The starting design is an antibody Fv set against a PqqD family protein from Ignavibacteriota.

Target: MSTFFIPENLAVSDSGFLFLPNTGETFSLNEMGRVIFRMLQQKRSEEEIIAEICSEYQVDRSIVSRDVDDFVSQLKNYSLIKVA

Starting design: VH: QVHLVQSGAEVKKPGASVKVSCKASGYTSTIELIHWVRQAPGQRLEWMGWILIDYDTTRYSQKFQDRVTITRDTSASTAYMELSSLRSEDTAVYYCALADFESPHPDLDIWGQGTMVTVSS VL: DIVMTQSPDSLAVSLGERATINCKSSQNVPDRFNGINLLAWYQQKPGQPPKLLFYWASTRASGVPDRFSGSGSGTDFTLTISSLQAEDVAVYYCHQNRRSPVTFGGGTKVEIK

This is the structural model for those sequences.
Amino acid sequence: MSTFFIPENLAVSDSGFLFLPNTGETFSLNEMGRVIFRMLQQKRSEEEIIAEICSEYQVDRSIVSRDVDDFVSQLKNYSLIKVA
Amino acid sequence: QVHLVQSGAEVKKPGASVKVSCKASGYTSTIELIHWVRQAPGQRLEWMGWILIDYDTTRYSQKFQDRVTITRDTSASTAYMELSSLRSEDTAVYYCALADFESPHPDLDIWGQGTMVTVSS
Amino acid sequence: DIVMTQSPDSLAVSLGERATINCKSSQNVPDRFNGINLLAWYQQKPGQPPKLLFYWASTRASGVPDRFSGSGSGTDFTLTISSLQAEDVAVYYCHQNRRSPVTFGGGTKVEIK
């Protein structure tokens, strides 16, 4: 349901850090965070992201759903993504 | 391999301005963050500001905010740092340094050779 | 601003002996997502630009000898040279890159006793 987009001025490293010029703050991403963030860059929905992770990793959907929701919530809290 | 080459040493009088260039060559990154750092003789490293090249976004140290301007010329792969209203305490070596977004970390592993700026009457 | 405080200001160590440099930050250096220590160590020899030794507090940059090690987390960090060599005479700086303004420590000058 929710659609997200990456702020125009967010600098994203392919190697797993984000730089937010507005505050000058650096955030690190772990491997799963990089996977999720790449799908957000591709404009995939939260539901699509959960489904892709479940299909790639033999992990219970409820765990994946919680972890994705928590990650997306943190991104919103730090203004690293916006709701369309 | 990225390489940073800075403009040559300068001698200035108090009240003048200096503009130091920093040319990047050999880079393949689409996003670059250039920092400017100075060091007065015998003193610590002092951060002046940065520019995020392709975004033309800058941030300055509060100490220098009223006197420093960092710009870029993307066609020449060159960043500039201009410091106005020079004083004798601005005598220092001025460095540019690169945080390359293809690197796994945001720290400064590529530095220019430094530009000595001497302010004397 | 995050203030970086190094100790000692200078250190004289005999060849082959251990040198230990401390760095303390006024605020947490770990990033807010994964707690990676956004702390670097630089070596600077006279007349040269700084050279990156460590990033993420403890990850060795390319070409840095094994006698160097970085450790610590949160607000307390240490650079250790296990067996000092003549070429290690330099000023060493810690640096936080968690948030702007990015800040350097005051430096530690390492000399041969």
């Amino acid at each position: 349901m929710s659609t997200f987009f990456i702020p125009e001025n967010l600098a994203v490293s392919d190697s797993g850090f984000l730089f937010l010029p507005n505050t000058g703050e650096t955030f690190s991403l772990n491997e799963m965070g990089r996977v999720i963030f790449r799908m957000l860059q591709q404009k995939r929905s939260e539901e699509e992201i959960i489904a892709e992770i479940c299909s790639e990793y033999q992990v219970d959907r409820s765990i994946v759903s919680r972890d994705v929701d928590d990650f997306v919530s943190q991104l919103k809290n730090y203004s690293l993504i916006k709701v369309a | 391999q990225v390489h940073l080459v800075q403009s040559g040493a300068e001698v200035k009088k108090p009240g003048a301005s200096v503009k130091v260039s920093c040319k990047a060559s050999g880079y393949t990154s689409t996003i670059e963050l250039i920092h400017w750092v100075r060091q007065a003789p015998g003193q610590r490293l002092e951060w002046m500001g940065w520019i995020l090249i392709d975004y033309d976004t800058t941030r300055y140290s509060q100490k220098f905010q009223d006197r420093v301007t960092i710009t870029r010329d993307t066609s020449a792969s060159t960043a500039y740092m201009e410091l106005s209203s020079l004083r004798s305490e601005d005598t220092a070596v001025y460095y540019c340094a690169l945080a390359d977004f293809e690197s796994p970390h945001p720290d400064l592993d590529i530095w220019g050779q430094g530009t000595m700026v001497t302010v004397s009457s | 601003d995050i203030v970086m405080t190094q100790s000692p200001d200078s250190l004289a160590v005999s060849l082959g002996e251990r040198a230990t440099i401390n760095c303390k930050s006024s605020q947490n250096v770990p990033d807010r997502f994964n707690g990676i220590n956004l702390l670097a160590w630089y070596q600077q020899k006279p007349g040269q630009p700084p050279k990156l030794l460590f990033y993420w507090a403890s990850t060795r940059a390319s070409g840095v000898p094994d006698r160097f090690s970085g450790s610590g987390s949160g607000t307390d960090f240490t650079l250790t040279i296990s067996s000092l060599q003549a070429e290690d005479v330099a000023v060493y700086y810690c640096h936080q890159n968690r948030r702007s303004p990015v800040t350097f420590g005051g430096g530690t000058k390492v000399e041969i006793k």

Numbering runs sequentially along each chain, with no antibody scheme. H: and L: mark the binder's heavy and light chains, and unprefixed residues are the target's. All structures and binding outcomes here are computed, not measured.

The heavy chain covers the target's strands around Phe17 and Phe19. CDR-L3 hydrogen-bonds to the backbone at Gly24 and Thr26, while CDR-L1 reaches toward the helix bearing Phe71 and Tyr78. Each trial modifies the incumbent, the best design so far.

H:W50L replaces a CDR-H2 tryptophan resting on Phe19 and Pro21. Is there any binding benefit?

Prediction: no benefit, no harm, so the incumbent stays. Leucine keeps Phe19 but loses Pro21, which H:Thr57 picks up, perhaps compensating.

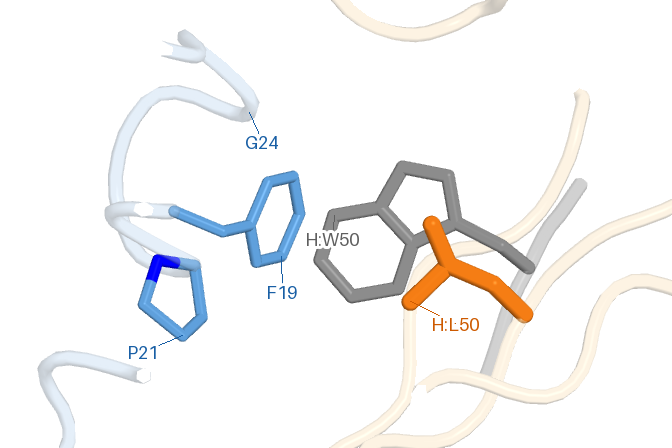
H:W50L beside Phe19, Pro21 and Gly24, with the old side chain gray, the new one orange and target residues blue. The close-ups each come from a single predicted structure, whose polar contacts are dashed; the text goes by what most predictions agree on, which may be fewer bonds.

L:R32Y replaces a CDR-L1 arginine that forms a salt bridge with Glu25 and leans on Tyr78. Does it raise binding?

Prediction: it doesn't; it lowers it, and is dropped. No reliable pose emerges. Tyrosine cannot supply the charge pairing, a likely cause.

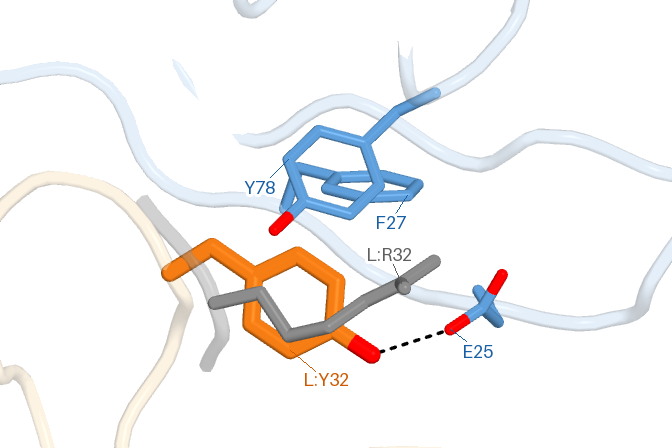
L:R32Y with Glu25, Phe27 and Tyr78.

L:R99I replaces a CDR-L3 arginine that lies against Glu25 without a salt bridge. How does the variant compare with the incumbent?

Prediction: it binds better and becomes the incumbent. Isoleucine still touches Glu25, and L:Arg32 gains a backbone hydrogen bond to Tyr78, though two CDR-H3 hydrogen bonds go. Packing may matter more than charge here, but the contacts don't clearly explain the gain.

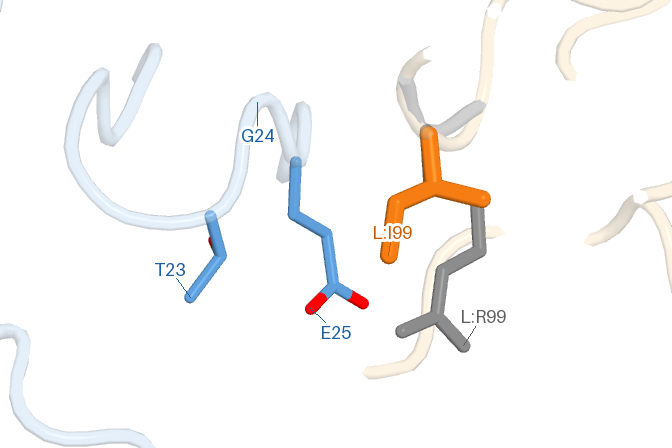
L:R99I with Thr23, Gly24 and Glu25.

H:Y55T + L:F33W alters a tyrosine touching Asn9 and a phenylalanine nestled among Phe27, Leu29, Phe71, Gln74, Leu75 and Tyr78. Does the variant bind less or more avidly?

Prediction: far less avidly, and both changes are discarded. Threonine finds no lasting contact. Tryptophan adds Leu80 and a hydrogen bond to Gln74 but loses Tyr78. Lost reach or excess bulk could be responsible; the pairing hides which.

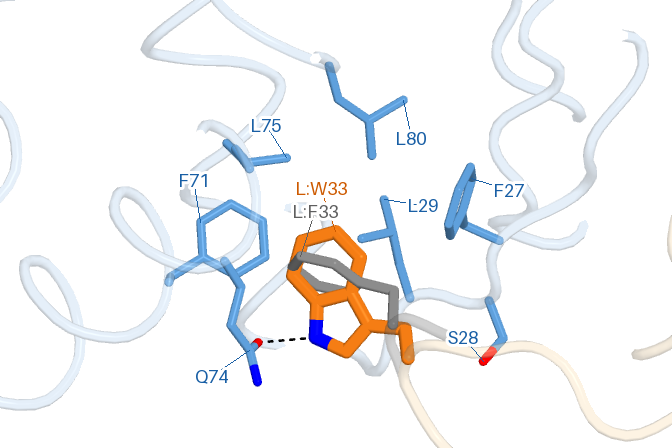
L:F33W with Phe27, Leu29, Phe71, Gln74, Leu75 and Leu80.

H:P106V + L:R32W replaces a CDR-H3 proline lying on Phe17 and Thr26, along with the arginine that engages Glu25 and Tyr78. Does this strengthen or weaken binding?

Prediction: it weakens it greatly, so neither is kept. The complex cannot be placed with confidence. That echoes the earlier aromatic at L:32, though valine may share the blame.

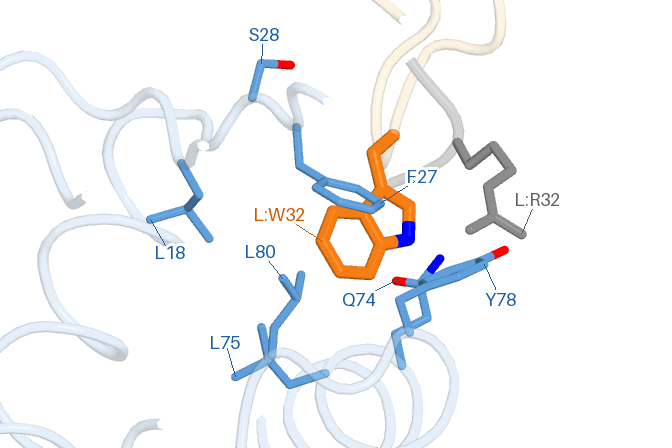
L:R32W, laid onto the earlier design's pose, near Phe27, Gln74, Leu75 and Tyr78.

H:R59G removes a CDR-H2 side chain that hydrogen-bonds to the Asn22 backbone and touches Thr23. Does binding benefit?

Prediction: it neither gains nor suffers, and the incumbent stands. Glycine makes no consistent contact, suggesting that the arginine's hydrogen bond is worth little, perhaps because water serves as well.

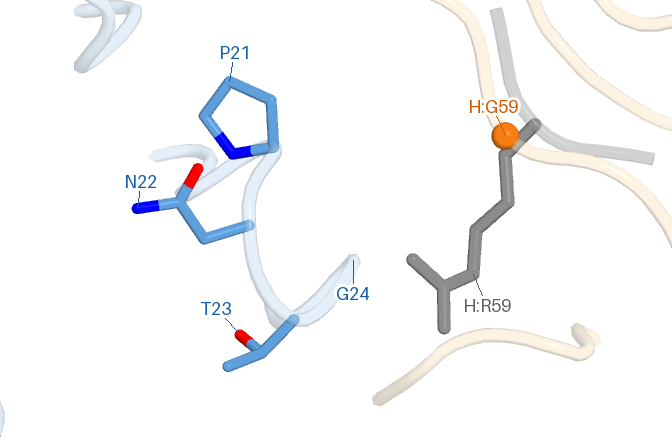
H:R59G with Pro21, Asn22, Thr23 and Gly24.

H:P106G takes away the proline ring that lies on Phe17 and Thr26. Is binding raised?

Prediction: no, it is lowered, and proline stays. Glycine only grazes Phe17. The ring probably provides both nonpolar surface and stiffness to the loop.

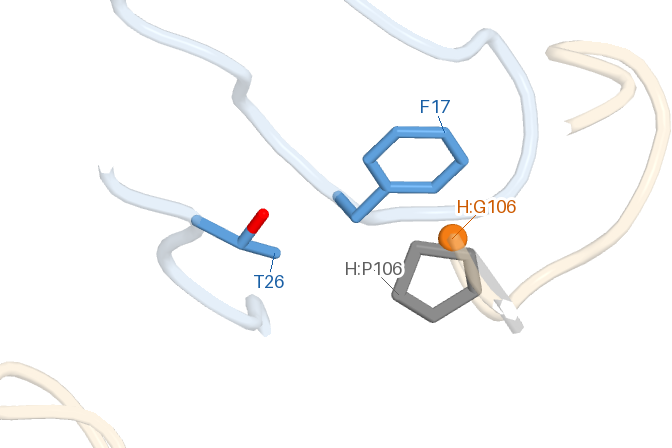
H:P106G with Phe17 and Thr26.

H:R59L puts a nonpolar side chain in place of the arginine at Asn22 and Thr23. How does it compare with the incumbent?

Prediction: it binds comparably and is not adopted. Leucine just brushes Thr23 and Gly24, again suggesting that this position contributes little.

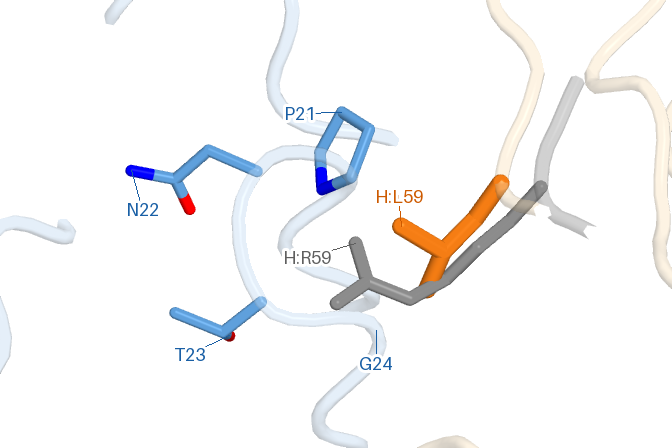
H:R59L with Pro21, Asn22, Thr23 and Gly24.

H:W50H puts a smaller ring in place of the tryptophan on Phe19 and Pro21. Is binding less or more avid?

Prediction: less avid, so tryptophan remains. Histidine touches only Phe19. Leucine also lost Pro21 and was tolerated, so the trouble may be histidine's polarity, or that no neighbor takes over Pro21.

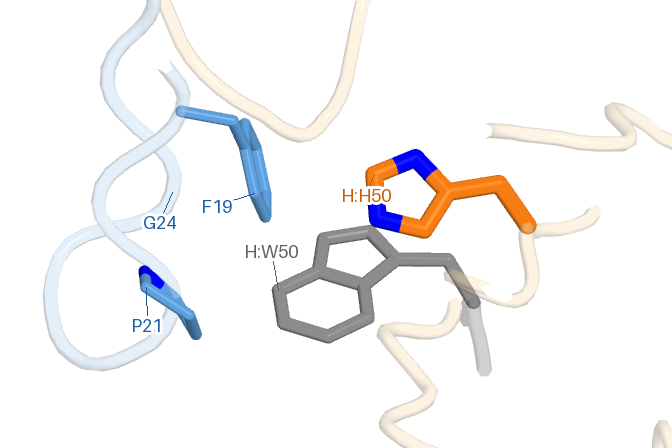
H:W50H with Phe19, Pro21 and Gly24.

H:Y55Q replaces the CDR-H2 tyrosine resting against Asn9. Will binding strengthen or weaken?

Prediction: it strengthens, giving a new incumbent. Glutamine keeps the contact and adds a hydrogen bond to the Asn9 backbone, although a few contacts elsewhere lapse. Its flexible amide seems to reach a partner that neither tyrosine nor the shorter threonine engaged.

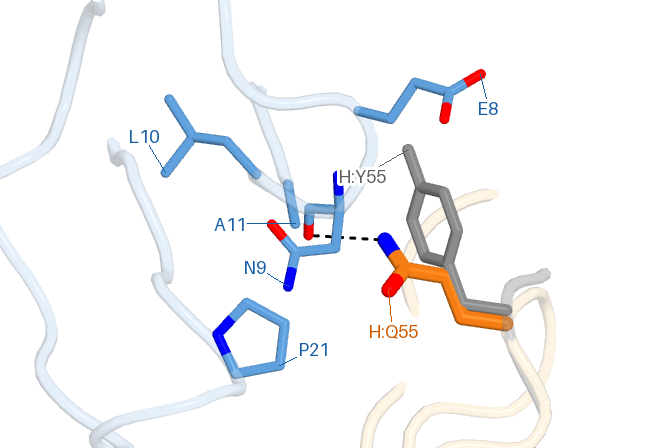
H:Y55Q with Glu8, Asn9, Leu10, Ala11 and Pro21.

H:R59V + H:F101M changes the arginine at Asn22 and Thr23, plus a CDR-H3 phenylalanine that sits on Phe17 and Phe19 and makes backbone hydrogen bonds to Ser13 and Ser15. Is there any benefit?

Prediction: none. The pair is a major liability and is dropped. Valine touches Pro21, while methionine leaves both aromatic rings and merely skims Asp14 and Ser15. CDR-H2 also loses contacts. Earlier tolerance at H:59 points toward methionine, without proving it.

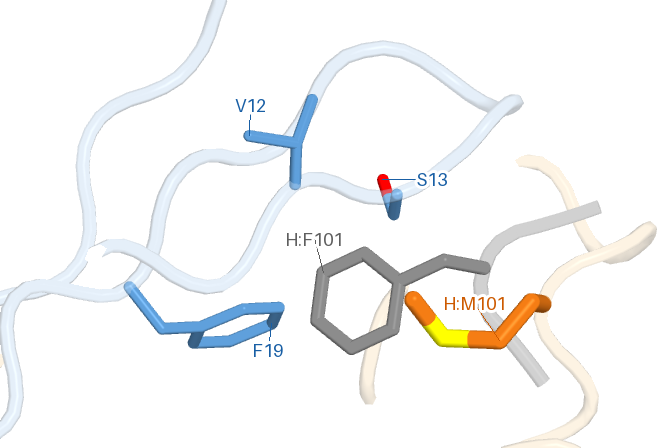
H:F101M, with the old binder laid onto the new pose, near Val12, Ser13 and Phe19.

H:F101H changes that phenylalanine alone, at its seat on Phe17 and Phe19. Does it raise binding?

Prediction: it doesn't; it lowers it sharply and is rejected. Histidine retains only the backbone hydrogen bond to Ser15. Since methionine also left this patch, it appears to need a ring that is nonpolar as well as aromatic.

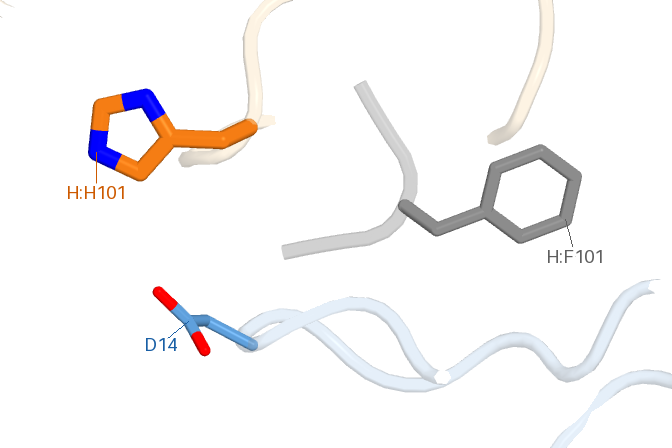
H:F101H, with the old binder laid onto the new pose, near Asp14.

H:H105Y + L:F33L changes a histidine that hardly meets Phe17 and the phenylalanine in the pocket of Phe27, Leu29, Phe71, Gln74, Leu75, Tyr78 and Leu80. How does the variant compare with the incumbent?

Prediction: it binds better, and both changes carry forward. Tyrosine remains marginal at Phe17. Leucine gives up Leu29 and Leu80 but holds the rest, and neighboring L:Asn34 gains a hydrogen bond to Ser28. A smaller side chain may let the loop settle, but neither change can be credited alone.

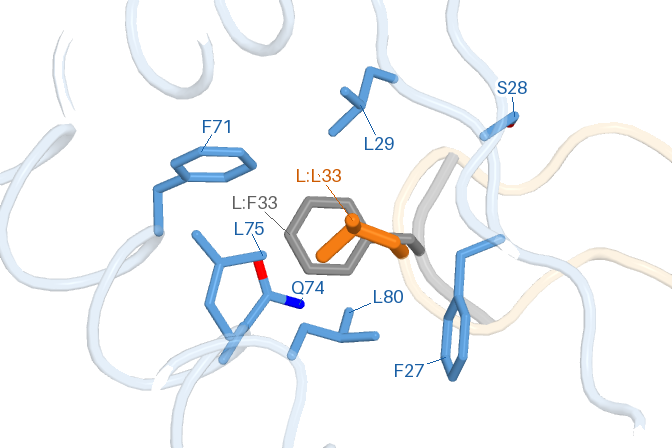
L:F33L with Phe27, Ser28, Leu29, Phe71, Gln74, Leu75 and Leu80.

H:I31L + H:E102D alters a CDR-H1 isoleucine on Ala11, Val12 and Ser13, and a glutamate that touches Ser13 and hydrogen-bonds to Ser15 and the backbone of like-charged Asp14. Is binding less or more avid?

Prediction: about equally avid, so the incumbent holds. Leucine loses Val12, and aspartate keeps only its backbone hydrogen bond to Ser15. The lost contacts seem to be minor ones.

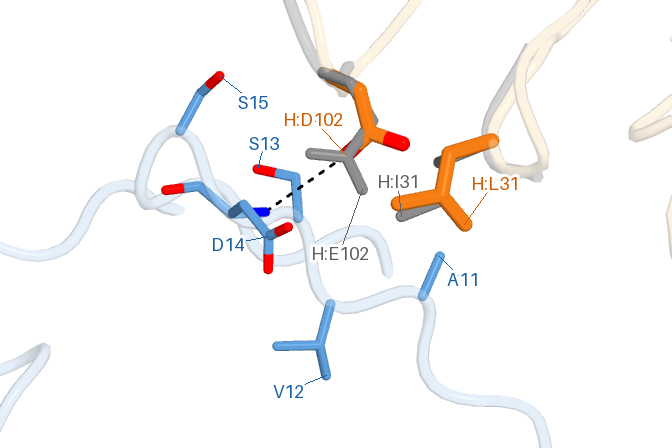
H:I31L + H:E102D with Ala11, Val12, Ser13, Asp14 and Ser15.

L:L33R places a charge where leucine meets Phe27, Phe71, Gln74, Leu75 and Tyr78. Does it strengthen or weaken binding?

Prediction: it weakens it severely, and leucine stays. No dependable pose is found, plausibly because burying arginine in a largely nonpolar pocket is costly.

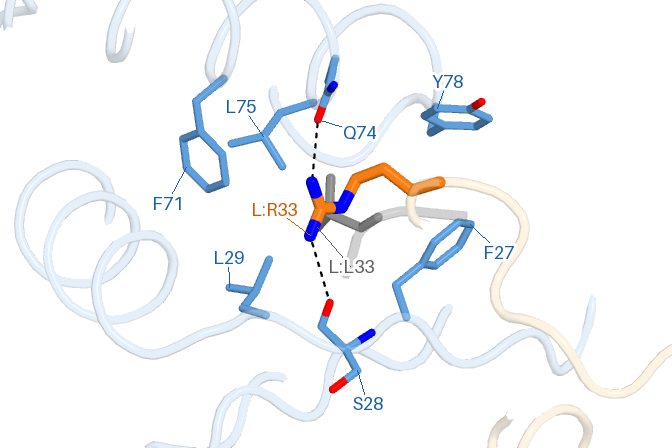
L:L33R with Phe27, Leu29, Phe71, Gln74, Leu75 and Tyr78.

H:E102D, on its own, shortens the glutamate beside Ser13, Asp14 and Ser15. Does it bring any benefit?

Prediction: no benefit and no harm, leaving the incumbent in place. Aspartate keeps the backbone hydrogen bond to Ser15 and stays near Asp14's negative charge. The glutamate's extra reach appears dispensable.

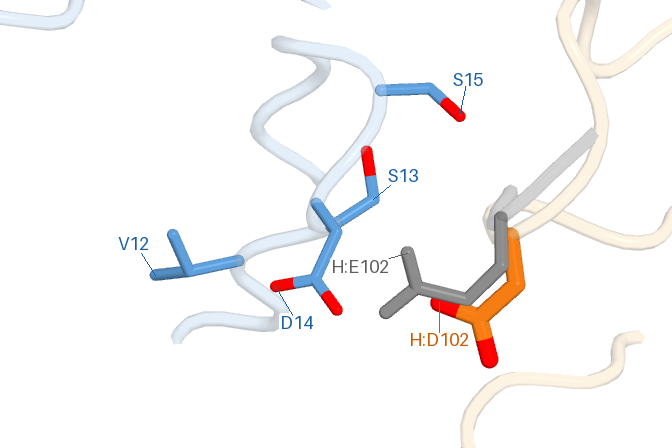
H:E102D with Val12, Ser13, Asp14 and Ser15.

The best design overall carries L:R99I + H:Y55Q + H:H105Y + L:F33L. Its interface is modelled with confidence, and it is predicted to bind far better than the start.

Final design: VH: QVHLVQSGAEVKKPGASVKVSCKASGYTSTIELIHWVRQAPGQRLEWMGWILIDQDTTRYSQKFQDRVTITRDTSASTAYMELSSLRSEDTAVYYCALADFESPYPDLDIWGQGTMVTVSS VL: DIVMTQSPDSLAVSLGERATINCKSSQNVPDRLNGINLLAWYQQKPGQPPKLLFYWASTRASGVPDRFSGSGSGTDFTLTISSLQAEDVAVYYCHQNRISPVTFGGGTKVEIK

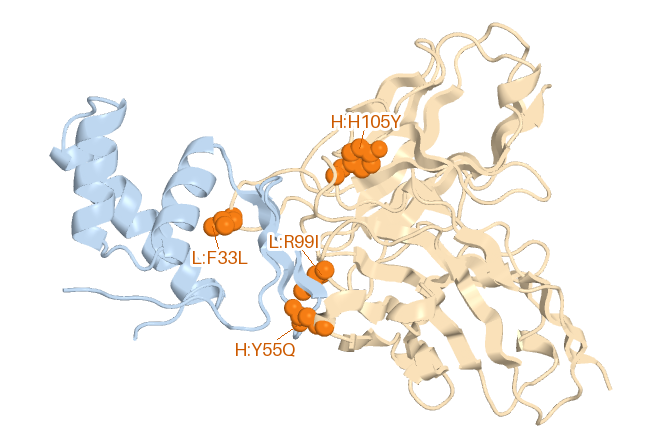
The whole final complex, with the target pale blue, the binder pale orange and side chains that differ from the start as orange spheres.

What does this target want from a binder? The predictions favor nonpolar cover for two patches. Over Phe17, Phe19 and Pro21, that means phenylalanine at H:101, proline at H:106, and tryptophan or leucine at H:50. In the pocket between Phe27 and the helix, it means a moderately sized hydrophobic residue at L:33, with leucine favored in the company of H:Tyr105.

Around these patches, they favor arginine at L:32 to pair with Glu25, isoleucine at L:99 beside it, and glutamine at H:55 to reach the Asn9 backbone. H:59 is permissive, and H:102 accepts either acid. They disfavor histidine on the Phe19 patch, glycine at H:106, aromatics at L:32 and arginine at L:33, and they cast suspicion on methionine at H:101 and tryptophan at L:33, each tested only in a pair.